# Minibinder design review: bacterial thioredoxin-dependent peroxiredoxin

Target sequence: MTQPRVGDPIPPFEMQADDGSTVSSDGLLGRRYVVYFYPKDDTPGCTTQACSLRDNYRRLVATGVEIFGVSPDSVASHVKFREKYDLPYRLLADVGHQIADAFGTWVEKKFAGKTYKGVERTSFIIGPDGRIEHVLPRVKPVEHIDLLIERLAA

Starting binder: SRAEYFEAMAEAVENGEYELFDELYRKFIEENGAIFENLTPEELEAQEEFDDFYAALMEELEAQ

Predicted structure:
């Protein structure tokens, strides 16, 4: 799938969150939010990224946004990850990577001579009209929080 | 050491020895913990290449 661009309407989605709620694109209309795609719960890079969001959460919510993390992990995995690191935002289960694929974040990667597909760490800032305001593609875990805050303040 | 683990893991992937990679990755995380707040950006970037492959491998196995 081709990655949506700034100004595009987001692909429709509906995912179960770690707290048992259902989060949908239609249900989020009227709200500004961040959906960030990451590869897997409780791996070093994903933990660094999640903890930096947690540690700066007051600054993030002061901009008026809601934050959602998305990975192919199950709801049960998300519950454990959120509890382990005391994350103050919901994690959405994209089991089977369908939503990542729709957002163009399920991409071809190479490692040690092998080609495989995986989640490219990408953040989307989505406006109240359901359109993309910013895209942070190929985000490094340590760079994410500064870039996100910069874009949200714009 | 971290370097020795990284060499062994990369070699396992090159050779298609994914059970060995899984074993090495899990042992590395167990011995070194999941906390990487003290890593340099370069060290974290190198770690992420292995983490990304591990994540993809686990999802593929779960899909089967």
């Amino acid at each position: 799938m081709t990655q949506p661009r700034v100004g595009d309407p987001i692909p429709p989605f509906e995912m179960q969150a770690d707290d048992g709620s259902t989060v949908s694109s239609d249900g989020l209309l009227g709200r500004r939010y961040v959906v960030y795609f990451y590869p897997k719960d409780d791996t070093p890079g994903c933990t660094t990224q999640a903890c930096s969001l947690r540690d700066n959460y007051r600054r993030l919510v002061a901009t008026g946004v809601e934050i959602f993390g998305v990975s192919p992990d199950s709801v049960a995995s998300h519950v454990k990850f959120r509890e382990k690191y005391d994350l103050p935002y919901r994690l959405l289960a994209d089991v089977g990577h369908q939503i990542a694929d729709a957002f163009g974040t399920w991409v071809e990667k190479k490692f040690a001579g092998k080609t495989y597909k995986g989640v490219e760490r990408t953040s989307f800032i989505i406006g109240p009209d359901g359109r993309i305001e910013h895209v942070l593609p190929r985000v490094k875990p340590v760079e994410h929080i500064d870039l996100l805050i910069e874009r949200l303040a714009a | 050491s971290r370097a020795e683990y990284f060499e062994a893991m990369a070699e396992a992937v090159e050779n298609g020895e994914y059970e060995l990679f899984d074993e090495l990755y899990r042992k590395f995380i167990e011995e070194n913990g999941a906390i990487f707040e003290n890593l340099t950006p370069e060290e974290l970037e190198a770690q992420e290449e292995f983490d990304d492959f591990y994540a993809a491998l686990m999802e593929e196995l779960e899909a089967q």

All structures and binding effects described here come from computation, not measurement.

## 1. D51V+F53W

Both swaps sit in binder helix 3, where D51 touches target T43 and P44, and F53 meets target F111 and Y116. Predicted affinity diminishes, so the starting binder remains the working design. The mutant cannot be placed reliably on the target, and neither swap can be blamed alone.

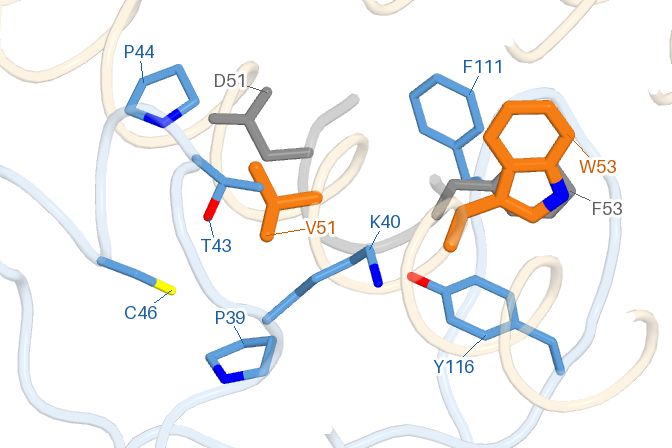
D51V+F53W near target T43, P44, F111 and Y116, with old side chains gray, new ones orange and target residues blue. Here and below, any dashes link polar atoms that lie close in one sampled model; the text goes by what most predictions agree on, which may be fewer bonds.

## 2. V13I

In binder helix 1, V13 rests against target F111, A112 and K114. The V13I mutant is predicted to bind better and becomes the working design. I13 touches target F111 and A112, while binder F53 trades target F111 for K114. The extra carbon may fill this largely nonpolar patch more snugly.

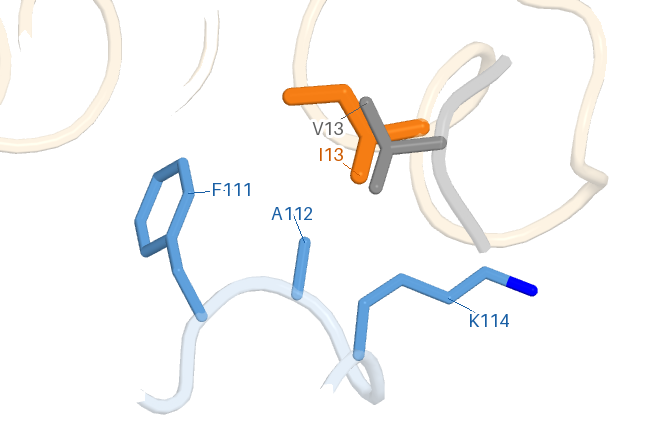
V13I beside target F111, A112 and K114.

## 3. E59A

Binder E59, in helix 3, lies against target P72 and W106 and hydrogen-bonds to H97. Computed affinity following E59A is essentially unchanged, and the swap is not kept. A59 makes no lasting contact, and salt bridges to target K140 and R121 disappear elsewhere. Binder E14 gains target A112, but the contacts do not explain the tolerance.

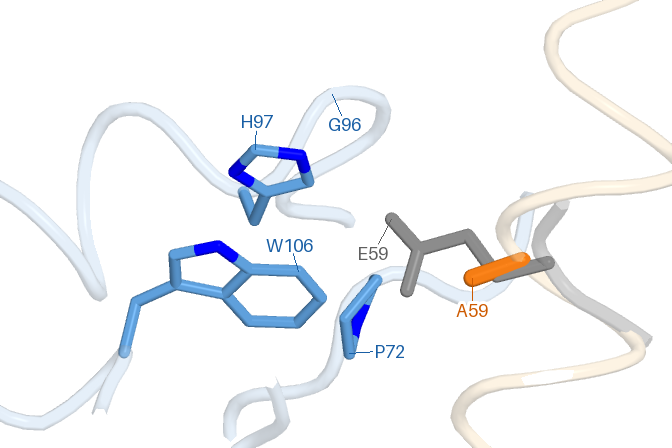
E59A with target P72, H97 and W106.

## 4. F36L

F36, in a binder loop, touches target P44. With F36L in place, the target is predicted to be engaged about as well as before, and F36 stays. Leucine reaches target P44 and T48, although binder E45 loses its salt bridge to target K140. An aliphatic side chain can apparently stand in for the ring.

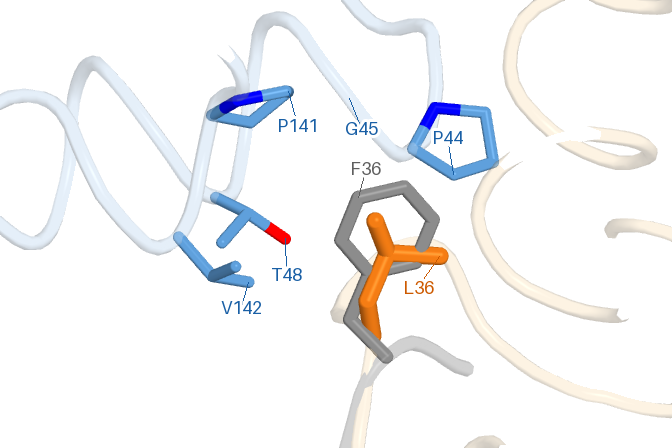
F36L among target P44, T48, P141 and V142.

## 5. I29G

I29, in binder helix 2, also leans on target P44. Carrying I29G, the binder is expected to bind less readily, so I29 stays. Glycine holds no stable contact with the target. It probably leaves the proline less covered and may also loosen the helix.

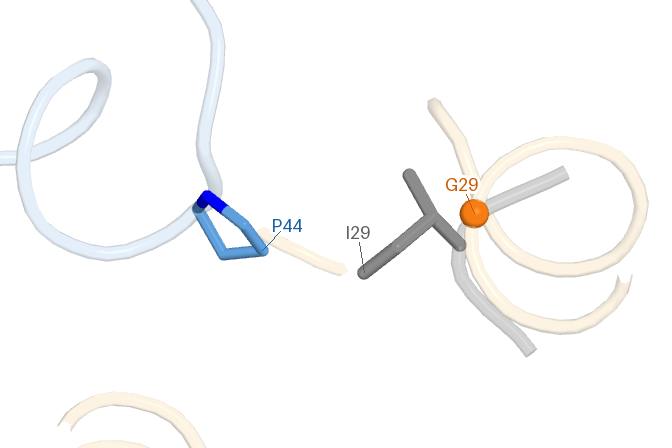
I29G opposite target P44.

## 6. F53V

Binder F53 lies against target K114 and Y116, with a backbone hydrogen bond to the latter. Predicted binding with F53V worsens sharply, and the swap is dropped. No dependable bound arrangement emerges. Valine likely lacks the ring's reach and surface, and it suits helices poorly.

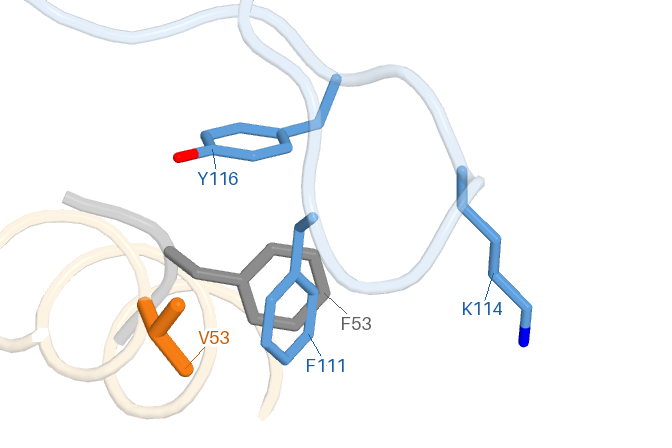
F53V near target F111, K114 and Y116.

## 7. E14R

E14, in binder helix 1, only grazes target A112 and K114. Modelled affinity is retained with E14R, and the working design stays as it is. Arginine brushes the same residues just as lightly, suggesting that the sign of the charge matters little here.

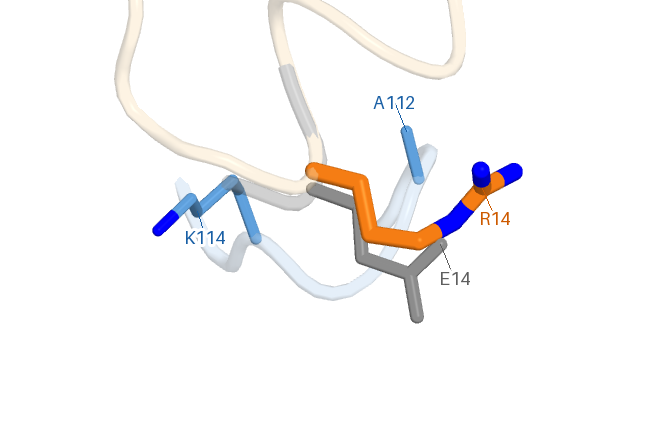
E14R alongside target A112 and K114.

## 8. L44Q+E45D

In binder helix 3, L44 has no persistent target contact, while E45 forms a salt bridge with target K140. For this mutant, the modelled interface binds better, and both swaps are carried forward.

Q44 reaches target V142, and D45 keeps the bridge. Binder F36 also gains target V142, and binder E37 hydrogen-bonds to target T48, while some contact with target G45 and K109 is lost. A closer fit around V142 and T48 may explain the gain, but neither swap is tested alone.

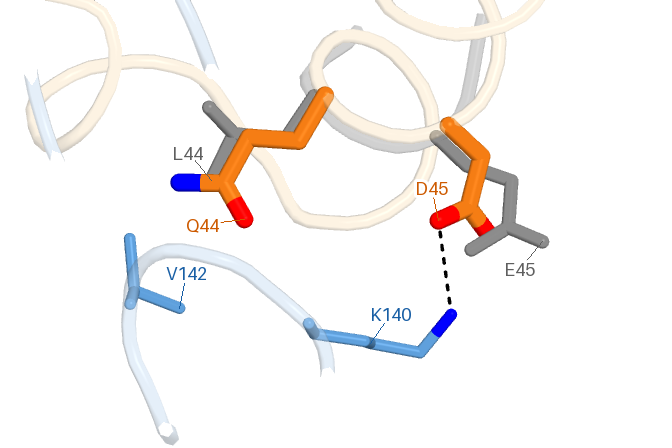
L44Q+E45D with target K140 and V142.

## 9. F53I+E59M

Binder F53 engages target K114 and Y116, while binder E59 touches target P72 and W106. Predicted affinity following the pair turns out lower, and neither is kept. I53 touches target F111 and Y116 without the backbone hydrogen bond, and M59 keeps the glutamate's partners. Given F53V, losing the ring is the likelier cause, though the effects are not separated.

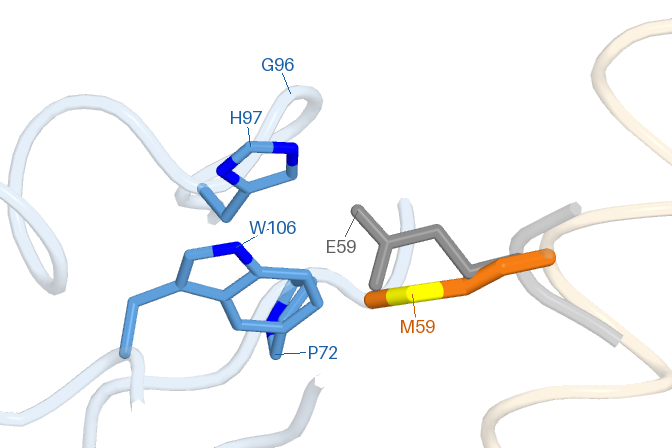
The E59M swap near target P72, H97 and W106.

## 10. E48D

E48, in binder helix 3, forms a salt bridge with target R121 and rests on P141. With E48D in place, predicted engagement is far poorer, so E48 stays. Aspartate keeps P141 but loses the bridge, and binder I13 leaves target F111 and A112. The charge is the same, so the shorter reach is probably responsible.

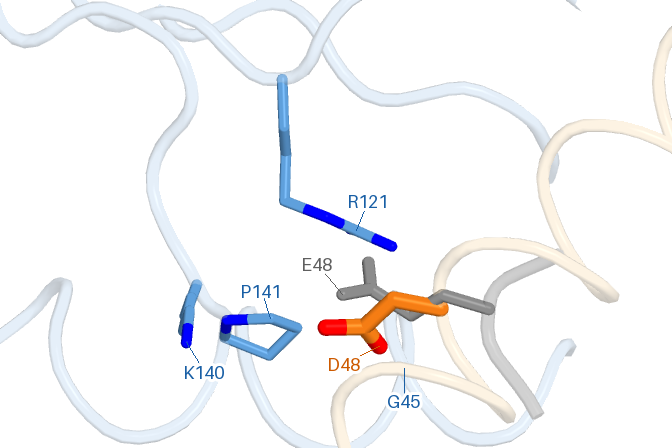
E48D near target R121, K140 and P141.

## 11. E37A

Binder loop residue E37 hydrogen-bonds to target T48. With E37A, the binder is expected to bind much as before, and the swap is not adopted. Alanine only skims target T48 and V142, so the hydrogen bond seems to contribute little.

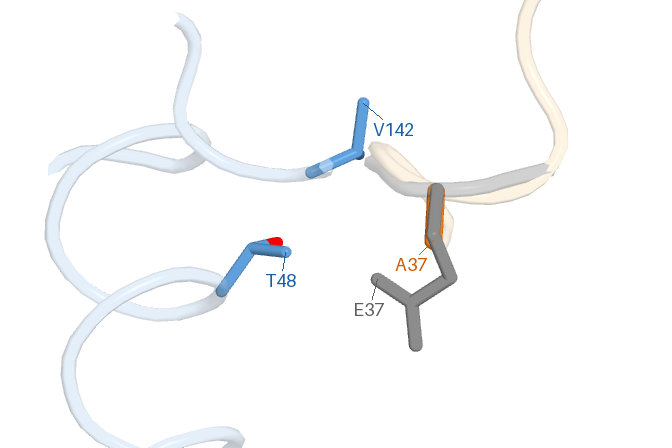
E37A beside target T48 and V142.

## 12. Y25R

Y25, in binder helix 2, makes glancing contact with target T43 and P44. Computed binding with Y25R worsens greatly, and Y25 stays. Arginine grazes target D42 and the binder shifts, gaining some contacts but pulling its I13 off target F111 and A112 and its F36 off target P44. The tyrosine may support the binder's own packing and orientation.

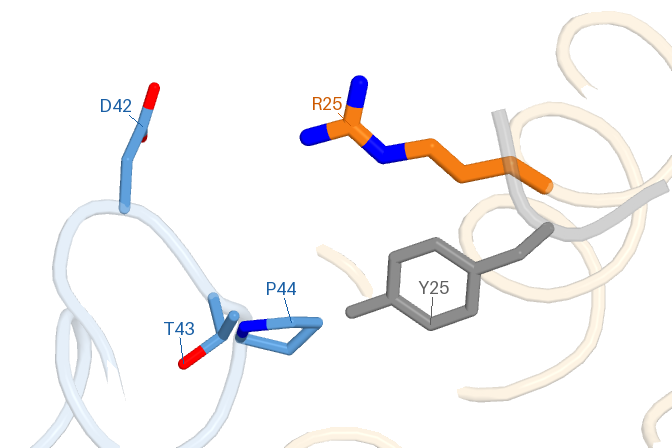
Y25R near target D42, T43 and P44.

## 13. D52W

D52, in binder helix 3, pairs its charge with target K109. Predicted affinity is much diminished by D52W, which is dropped. Tryptophan spreads over target K109, F111, Y116, K117 and G118 and hydrogen-bonds to the V119 backbone. However, the K109 salt bridge goes, and binder F53 loses target K114 and its hydrogen bond to Y116. These losses plausibly outweigh the added surface.

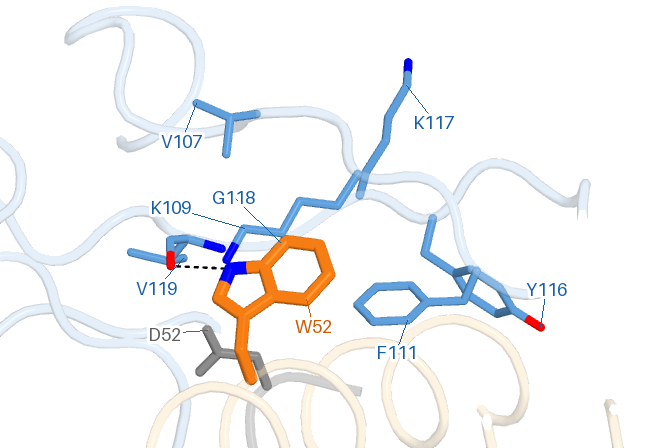
D52W among target K109, F111, Y116 and V119.

## 14. A55S

A55, in binder helix 3, sits against target P39 and K40. The A55S mutant is predicted to bind worse, so alanine stays. Serine keeps only K40, and binder E59 loses target P72. A hydroxyl is probably costly to bury beside a proline ring.

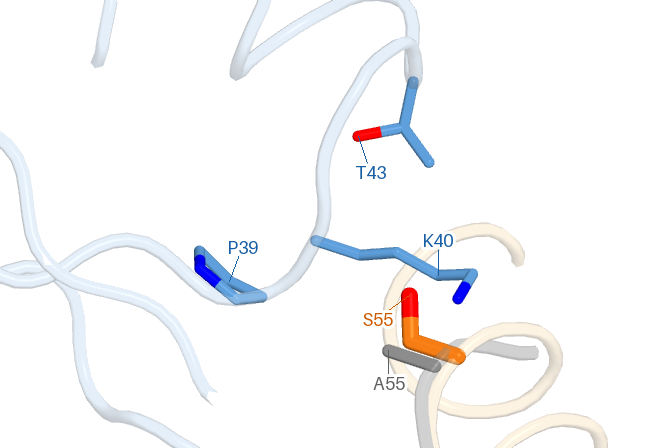
A55S with target P39, K40 and T43.

## 15. E48H

This swap returns to binder E48, the partner of target R121 and P141. Computed affinity following E48H is lower, and glutamate stays. Histidine hardly reaches either residue. Taken with E48D, this suggests that the salt bridge needs both negative charge and length.

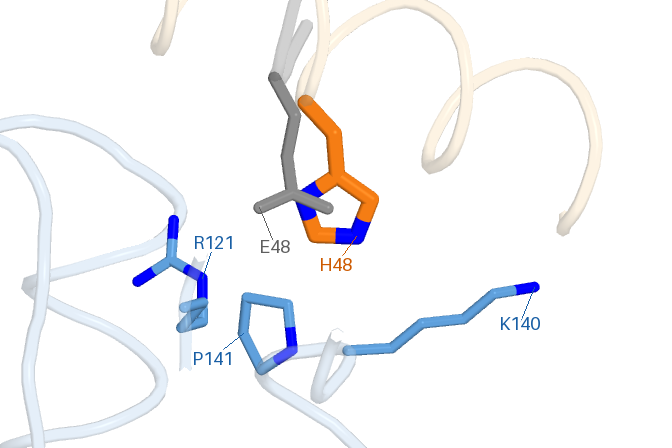
E48H facing target R121, K140 and P141.

## 16. E14W

Binder E14 lies at the fringe of target A112 and K114. With E14W in place, modelled engagement is far worse than for the working design, which stands. The mutant has no trustworthy placement, so contacts offer no explanation. Since arginine is tolerated, rigid nonpolar bulk is a likelier problem than loss of the acid.

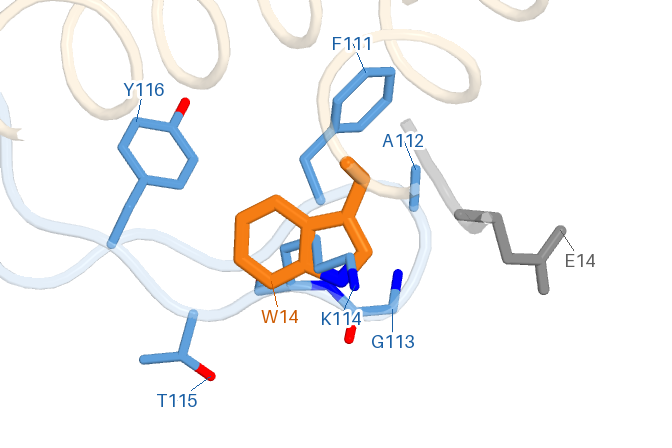
E14W laid onto the earlier design's pose, near target F111, A112, K114 and Y116.

## 17. D51I

Binder D51 sits against target T43 and P44. Carrying D51I, the binder is expected to bind far less readily, so D51 stays. As with D51V+F53W, no convincing complex emerges. A branched, nonpolar side chain may fit badly where aspartate can approach the target's polar groups.

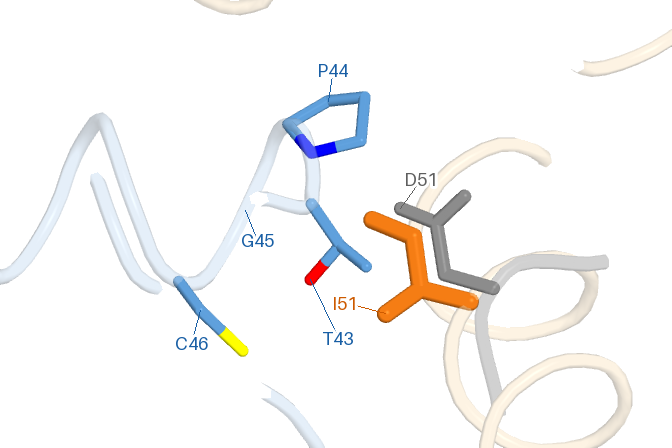
D51I beside target T43, P44, G45 and C46.

## 18. E59A

This swap recurs, now alongside L44Q+E45D, where binder E59 touches target P72 and W106 without a hydrogen bond to H97. Predicted binding with E59A improves, and the swap is kept. Alanine preserves both contacts. It may now remove an unpaired charge at little cost, whereas in mutant 3 it also gives up a hydrogen bond.

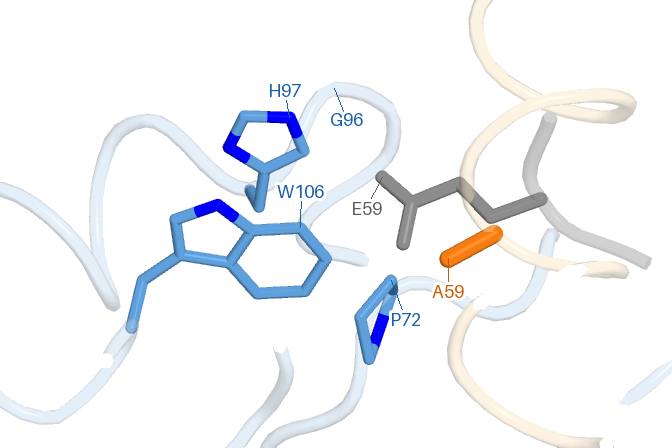
E59A against target P72, G96, H97 and W106.

## The final design

The best design overall carries V13I+L44Q+E45D+E59A. It is predicted to bind far better than the starting binder, through a confidently modelled interface.

Final sequence: SRAEYFEAMAEAIENGEYELFDELYRKFIEENGAIFENLTPEEQDAQEEFDDFYAALMAELEAQ

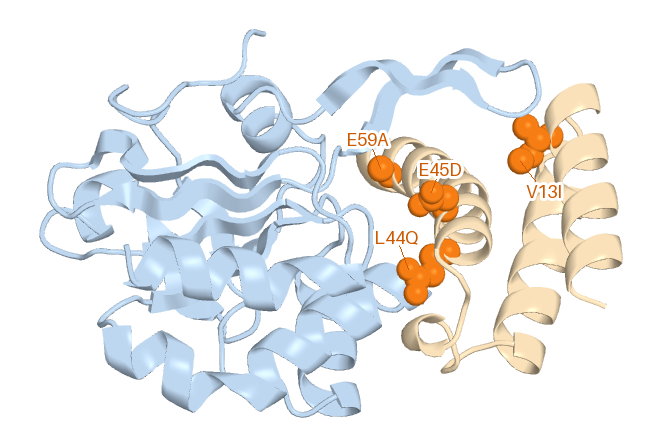
The whole final complex, with the target pale blue, the binder pale orange and the side chains of V13I+L44Q+E45D+E59A as orange spheres.

## What this target wants

The predictions favor an interface carried by binder helix 3. They prefer glutamate at 48 to reach target R121, aspartate at 51 beside target T43, aspartate at 52 for target K109, and phenylalanine at 53 against target K114 and Y116. Alanine suits binder position 55, by target P39, and in the final context position 59, by target P72 and W106. Binder Q44 and D45 are favored as a pair, near target V142 and K140.

Outside that helix, the models favor nonpolar cover: binder I13 on target F111 and A112, and binder I29 and F36 (or leucine at 36) on target P44. Binder Y25 is worth keeping despite its light contact, while E14R and E37A are tolerated.

The predictions argue against shortening or neutralizing binder E48, branched aliphatic residues at 51 or 53, glycine at 29, serine at 55, and tryptophan at 14 or 52.